# Fitting a nanobody to acetolactate synthase

An exposed β-strand poses an awkward chemical problem. A partner must replace the water around its backbone with well-aligned hydrogen bonds while accommodating the side chains nearby. This site, on acetolactate synthase from a Planctomycetota bacterium, combines strands and a helix, with greasy, polar and charged residues side by side. All structures and binding outcomes here come from computation, and none has been measured.

Target sequence: MTMMHTITVVLDAQAATIQRLLGVVRRRGFELMRLDVSRTCSDGLFQARLRVRGSRRAETLIRQIANIVEVQQVALIQAASIRAA

Starting nanobody: QVQLVESVGGLVQPGDSLRLSCAASGPISSYSVMAWFRQVPGKEREFVSHIWGDVGTDYADSVEGRFTISRDSAKRTVYLQMNTLAPEDTAAYYCAAFRNAKPFYANPRYASSWGQGTLVTVSS

Co-folded model of the target and the binder:
Amino acid sequence: MTMMHTITVVLDAQAATIQRLLGVVRRRGFELMRLDVSRTCSDGLFQARLRVRGSRRAETLIRQIANIVEVQQVALIQAASIRAA
Amino acid sequence: QVQLVESVGGLVQPGDSLRLSCAASGPISSYSVMAWFRQVPGKEREFVSHIWGDVGTDYADSVEGRFTISRDSAKRTVYLQMNTLAPEDTAAYYCAAFRNAKPFYANPRYASSWGQGTLVTVSS
Repeated sequence: MTMMHTITVVLDAQAATIQRLLGVVRRRGFELMRLDVSRTCSDGLFQARLRVRGSRRAETLIRQIANIVEVQQVALIQAASIRAA
Repeated sequence: QVQLVESVGGLVQPGDSLRLSCAASGPISSYSVMAWFRQVPGKEREFVSHIWGDVGTDYADSVEGRFTISRDSAKRTVYLQMNTLAPEDTAAYYCAAFRNAKPFYANPRYASSWGQGTLVTVSS
């Protein structure tokens, strides 16, 4: 079943951190539908909100994102199943 | 175990604003993620918003842009500022605390503590 997932990631505002994040999404077989990134004002961090689509378990993706050294936190928001556009 | 007490809700008119608070007592150092959920009778609890520290926030699509979650500097009270309220926002609102974890899952089944809920009614 194809699901839409919303993921929020707080990560260091350094180098190619966003590209590394997106690489994990692609390697885990998820399609990126939306990406919003903002710099936080207090700690040199990015907050990235991702909307991704896929049929694989999002928990596996989340664990891989959590393993990125520059990632401070990752949250999975439970998404509704998608059967039609 | 942390204990959560929500503020009194209310009856408001469409377009009004309301601010809910959730005061935590007990061993709060183990609960860095706080969240708001809401429930309409006959439906499951649905995610509204969560906050991790001072900077990690997210919102359900239905409330983004209208609701704001925040936390006081002592991290004992979490607020939900609800602007531009509409009748579909009528629900029992629940504060929830989640144990420190990486990653975090915003699912009711993983909450460690719940407030007793507070009713917000937006008249039509």

Numbering runs sequentially along each chain, without an antibody scheme. At the start, the binder's CDR3 loop lies along the target strand bearing Val74 and Leu76. CDR2 covers the target's sheet, and the binder's Asp58, Asp61 and Glu64 form salt bridges with target Arg49. Every swap is made in the binder, and each design is compared with its parent, the best design so far.

## The margins and the strand edge

The first design has phenylalanine in place of Tyr59 and serine in place of Asn107. Tyr59, in CDR2, hydrogen-bonds through its backbone to target Arg49, while Asn107, in CDR3, bonds to target Gln78. With both swaps in place, the binder is predicted to match the parent, which is kept. Phe59 preserves the backbone bond and Ser107 finds no lasting partner, so neither the hydroxyl nor the amide seems essential.

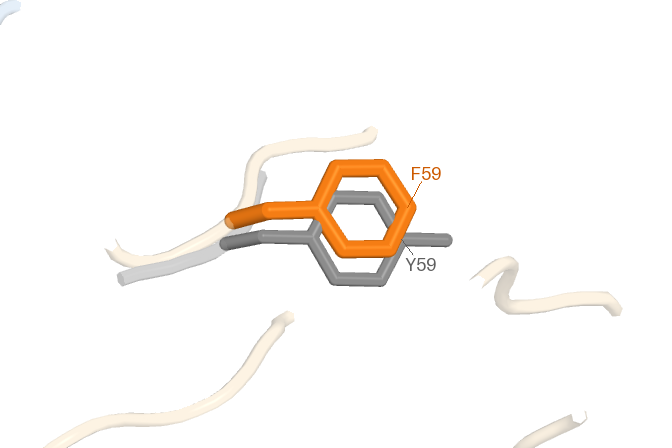
Phenylalanine in place of Tyr59, with no target residue near enough to draw; close-ups show old side chains in gray, new ones in orange and target residues in blue. Each close-up shows one of several predicted models, with close polar atoms joined by dashes; the discussion ignores those that don't recur across predictions.

Next comes leucine in place of Phe104, which pairs its backbone with target Val74 and Leu76 and rests against Ala75. The swap renders the binder less sticky in the prediction and is dropped. No reliable binding arrangement emerges, so contacts cannot explain the loss.

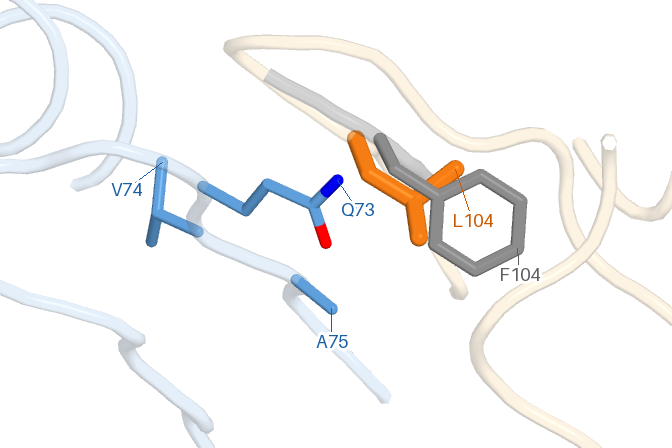
Leucine in place of Phe104, beside target Gln73, Val74 and Ala75.

Another design puts glutamine in place of Pro108, a CDR3 residue with no persistent target contact. Carrying it, the modelled complex appears as stable as the parent, which stays. Gln108 also goes unpartnered, suggesting that this side chain matters little.

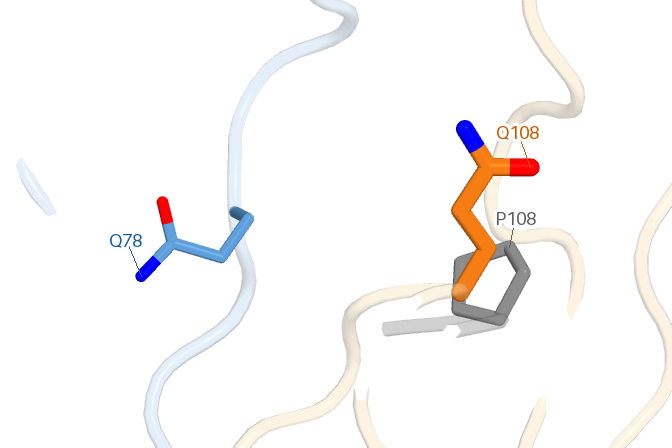
Glutamine in place of Pro108, near target Gln78.

## Between helix and sheet

Further back in CDR3, tyrosine goes in place of Pro103, which nestles against target Ile62 and Val74. With this swap, the binder is predicted to outperform the parent and takes over that role. Tyr103 lies on the target helix at Ile62, Arg63 and Ala66. The neighbouring Lys102 gains bonds to the backbone of target Ile68 and Val74, although Ala101 loses its bond to target Gln73. Removing proline's constraint may let the loop settle more closely.

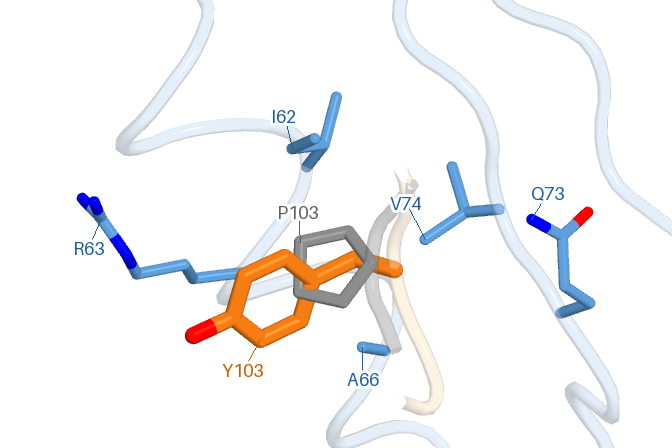
Tyrosine in place of Pro103, with target Ile62, Arg63, Ala66 and Val74.

The next design combines methionine in place of Trp52, histidine in place of Thr57 and glutamine in place of Phe104. In CDR2, Trp52 covers target Val10, Gln72 and Gln73, and Thr57's backbone bonds to target Gln47; Phe104 sits on the strand edge. The swaps render the binder far less sticky by prediction and are discarded. The model finds no dependable fit, and no single swap can be blamed.

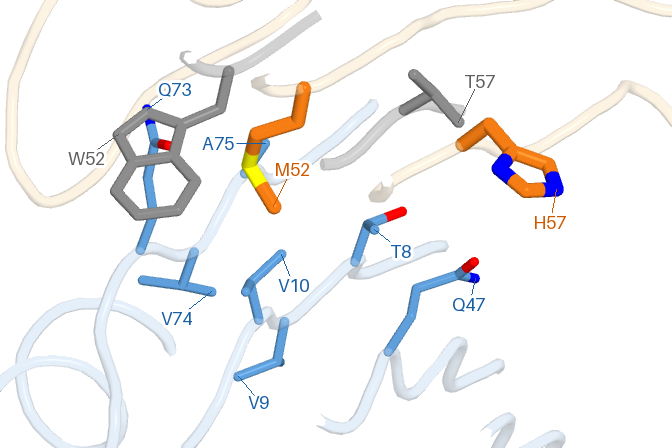
Methionine in place of Trp52 and histidine in place of Thr57, near target Val10, Gln47 and Gln73.

Isoleucine in place of Phe104 alters only the residue lying over target Ala75. Carrying it, the computed complex appears much less stable than the parent, which is retained. The binder's placement becomes uncertain, hinting that in these surroundings the ring helps seat the loop.

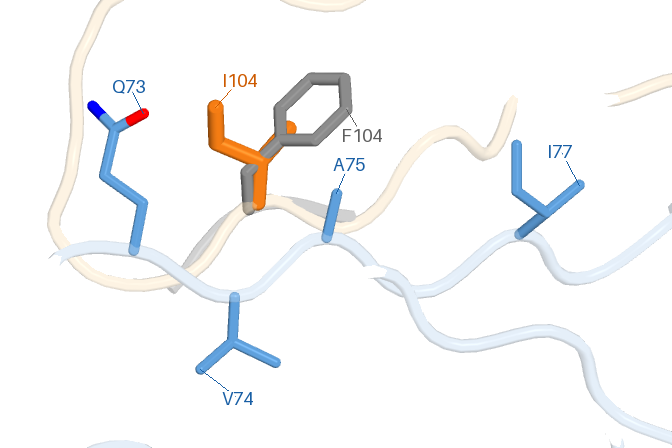
Isoleucine in place of Phe104, beside target Val74, Ala75 and Ile77.

Within CDR2, leucine in place of Trp52 accompanies arginine in place of Tyr59. The old residues supply the ring over target Val10 and the backbone bond to target Arg49. With this pair, the binder is expected to underperform the parent, and neither swap is kept. Leu52 touches target Val10, Gln73 and Ala75 but leaves Gln72, while Arg59 brings positive charge close to target Arg49. Reduced coverage or repulsion could contribute.

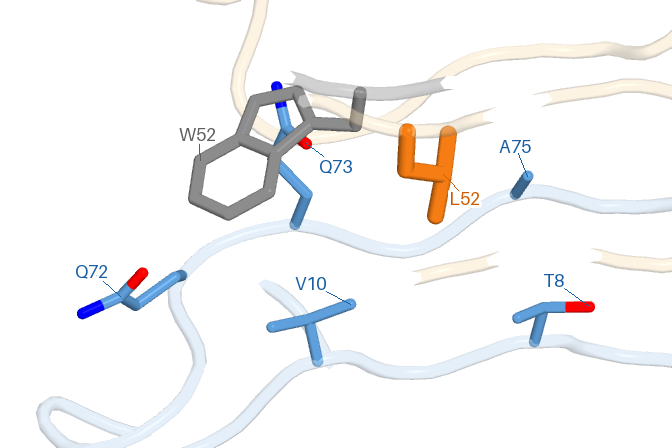
Leucine in place of Trp52, among target Val10, Gln72, Gln73 and Ala75.

A further design has tyrosine in place of Trp52, arginine in place of Lys102 and proline in place of Phe104. Besides the sheet cover and strand pairing, this involves a lysine that bonds to the backbone of target Ala66, Ile68, Val71 and Val74. The swaps render the binder far less sticky in the model, so the parent stands. No convincing complex forms. Proline lacks the backbone NH used in strand pairing, making it a plausible but unproven cause.

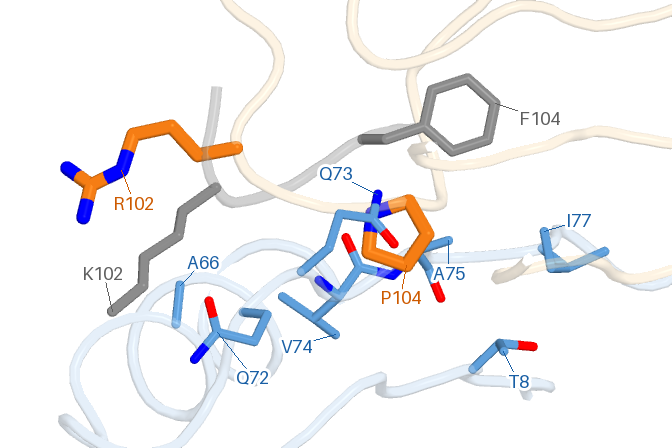
Arginine in place of Lys102 and proline in place of Phe104, laid onto the earlier design's pose near target Ala66, Val74 and Ala75.

Aspartate in place of Gly56 comes with arginine in place of Tyr105. Gly56, in CDR2, only grazes target Val10 and Gln47, whereas Tyr105, in CDR3, contacts target Glu59, Ile62 and Leu76 and bonds to Arg63. Carrying both, the predicted complex appears much less stable than the parent, and the pair is dropped. With no trustworthy structure, one can only suspect the lost ring or the new charges.

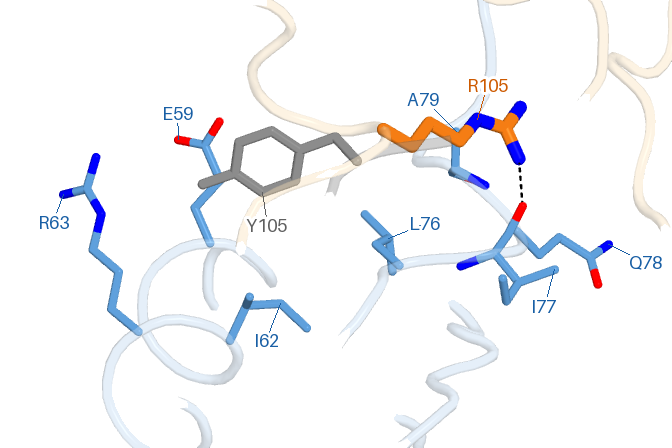
Arginine in place of Tyr105, near target Glu59, Ile62, Arg63 and Leu76.

Three familiar swaps now meet: tyrosine in place of Trp52, arginine in place of Tyr59 and isoleucine in place of Phe104. The old residues touch target Val10, Arg49 and Ala75, respectively. With all three, the binder is predicted to outperform the parent and replaces it. Tyr52 and Ile104 reproduce the old contacts, and Arg59 only brushes target Arg49. The binder's His50 and Val55 gain packing on target Thr8 and Thr40, while Asp58 loses its bond to Thr8. These small shifts do not explain the gain. Isoleucine alone was strongly disfavored, so its effect evidently depends on the accompanying swaps.

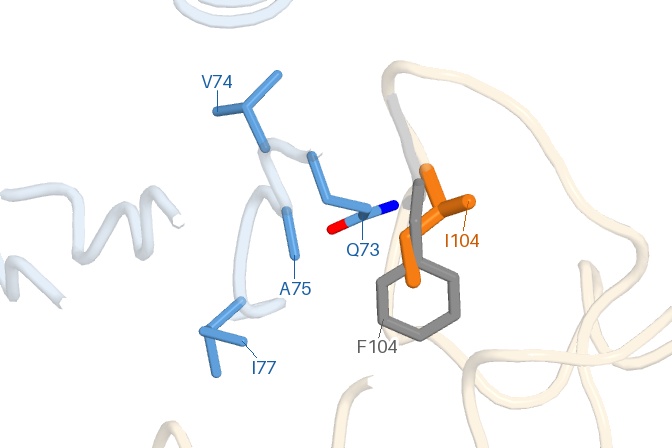
Isoleucine in place of Phe104, alongside target Gln73, Val74, Ala75 and Ile77.

## The strand's end and the CDR2 rim

Valine in place of Ala106 changes a CDR3 residue that pairs its backbone with target Leu76 and touches Ile77. The swap renders the binder stickier in the prediction and is carried forward. Val106 keeps both contacts and extends the pairing to target Gln78, even as Arg59 sits close to the like charge of target Arg49. Valine's branched, nonpolar side chain favors extended backbones and probably suits target Ile77.

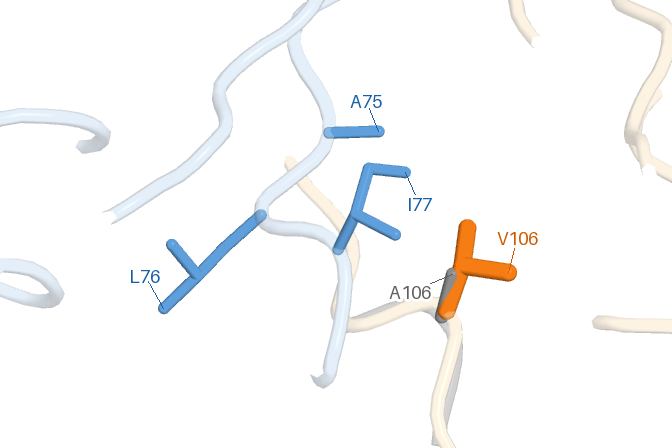
Valine in place of Ala106, beside target Ala75, Leu76 and Ile77.

The next design has threonine in place of Val33, in CDR1, and histidine in place of Gly56. The old residues scarcely reach target Gln73 and Gln47, respectively. Carrying both swaps, the modelled complex appears more stable, and this design becomes the parent. Thr33 hydrogen-bonds to target Gln73. His56 lies against target Val10, Thr40 and Gln47 and bonds to Asp43 and Gln47. Both seem to put underused positions to work, though their shares cannot be separated.

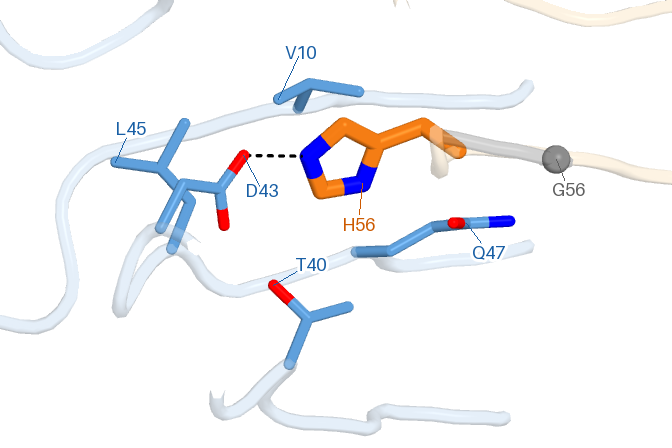
Histidine in place of Gly56, among target Val10, Thr40, Asp43 and Gln47.

Glutamine in place of Thr33, the partner of target Gln73, is joined by threonine in place of Val106, which pairs with target Leu76 and Gln78. With these swaps, the binder is predicted to fall far below the parent, which is kept. Gln33 maintains its bond. Thr106 still bonds to target Gln78 but loses the backbone-to-backbone pairing there, and the binder's Arg45 and Asn107 let go of that residue. A loosened strand end is a likely, though not isolated, cause.

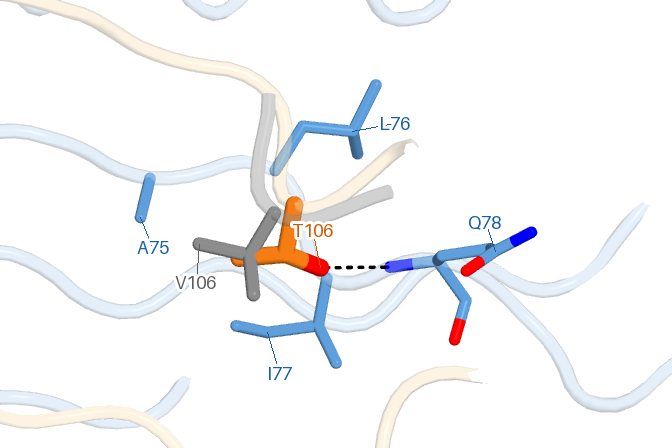
Threonine in place of Val106, beside target Leu76, Ile77 and Gln78.

## The helix face and flanking contacts

Asparagine in place of Tyr103 removes the ring lying on target Ile62, Arg63 and Ala66. The swap renders the binder no more or less sticky by prediction, so tyrosine stays. Asn103 still touches target Ile62 and Ala66. The earlier gain here may therefore owe more to losing proline than to adding a ring.

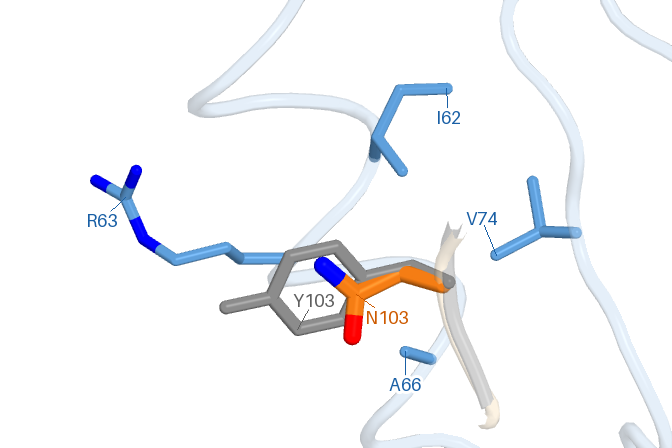
Asparagine in place of Tyr103, facing target Ile62, Arg63 and Ala66.

Histidine in place of Val106 revisits the residue against target Ile77. Carrying it, the computed complex appears much less stable than the parent, and valine remains. His106 keeps its contacts with target Leu76 and Ile77, but the bonds to target Gln78 from this position, Arg45 and Phe47 all disappear. A larger, polar ring seems to fit this spot poorly.

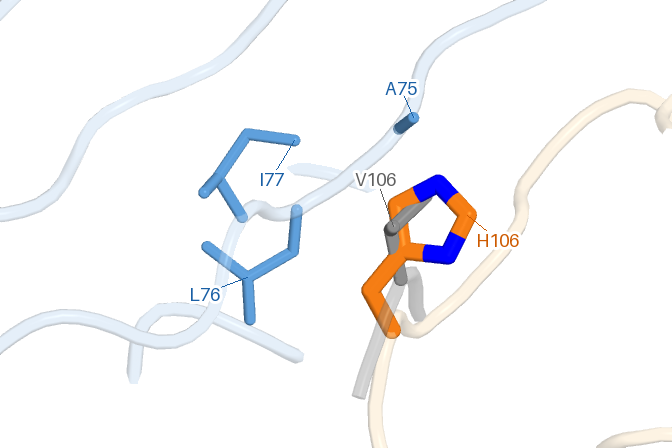
Histidine in place of Val106, beside target Ala75, Leu76 and Ile77.

In CDR2, glutamine goes in place of Val55, which skims target Thr40, Ser42, Asp43 and Gln47. With this swap, the binder is predicted to match the parent, which is retained. Gln55 bonds to target Ser42, but an exposed hydrogen bond may merely replace one made with water.

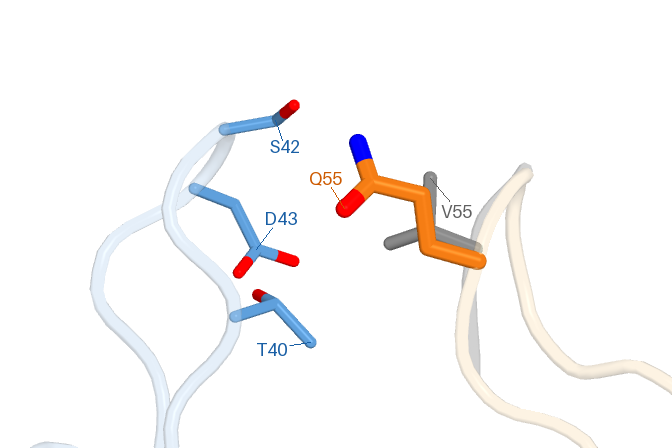
Glutamine in place of Val55, near target Thr40, Ser42 and Asp43.

## What this target wants from a binder

The best design overall carries Thr33, Tyr52, His56, Arg59, Tyr103, Ile104 and Val106. It is confidently modelled and predicted to bind far better than the starting nanobody.

Final sequence: QVQLVESVGGLVQPGDSLRLSCAASGPISSYSTMAWFRQVPGKEREFVSHIYGDVHTDRADSVEGRFTISRDSAKRTVYLQMNTLAPEDTAAYYCAAFRNAKYIYVNPRYASSWGQGTLVTVSS

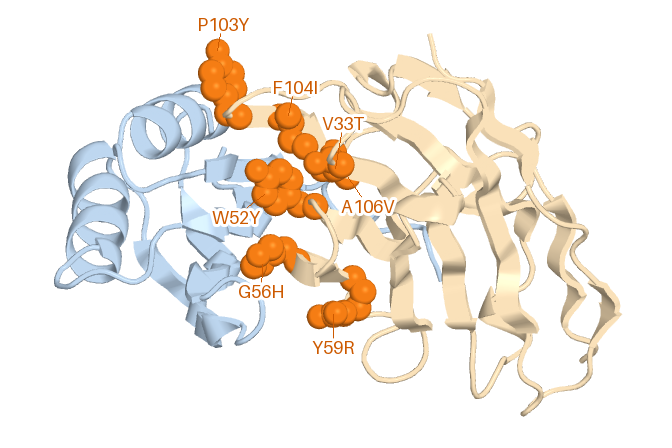
The whole final complex, with the target pale blue, the binder pale orange and side chains that differ from the start as orange spheres.

The predictions favor a CDR3 whose backbone pairs with target Val74, Leu76 and Gln78 through binder positions 102, 104 and 106. Position 106 does best with compact, nonpolar valine. Position 104 takes phenylalanine, or isoleucine when accompanied by Tyr52 and Arg59. Against the helix, tyrosine or asparagine serves at 103, while Lys102 and Tyr105 persist in every improved design, though neither is tested alone.

Across the sheet, the models favor an aromatic residue at 52 and the polar pair Thr33 and His56. The binder's Asp58 and Asp61 continue to complement target Arg49, with Asp61 also reaching Arg51. Positions 55, 107 and 108 appear tolerant of the swaps tried.

The predictions argue against polar or bulky residues at 106, proline within the paired stretch, and changing 104 on its own. They also warn against judging a swap apart from the residues that accompany it.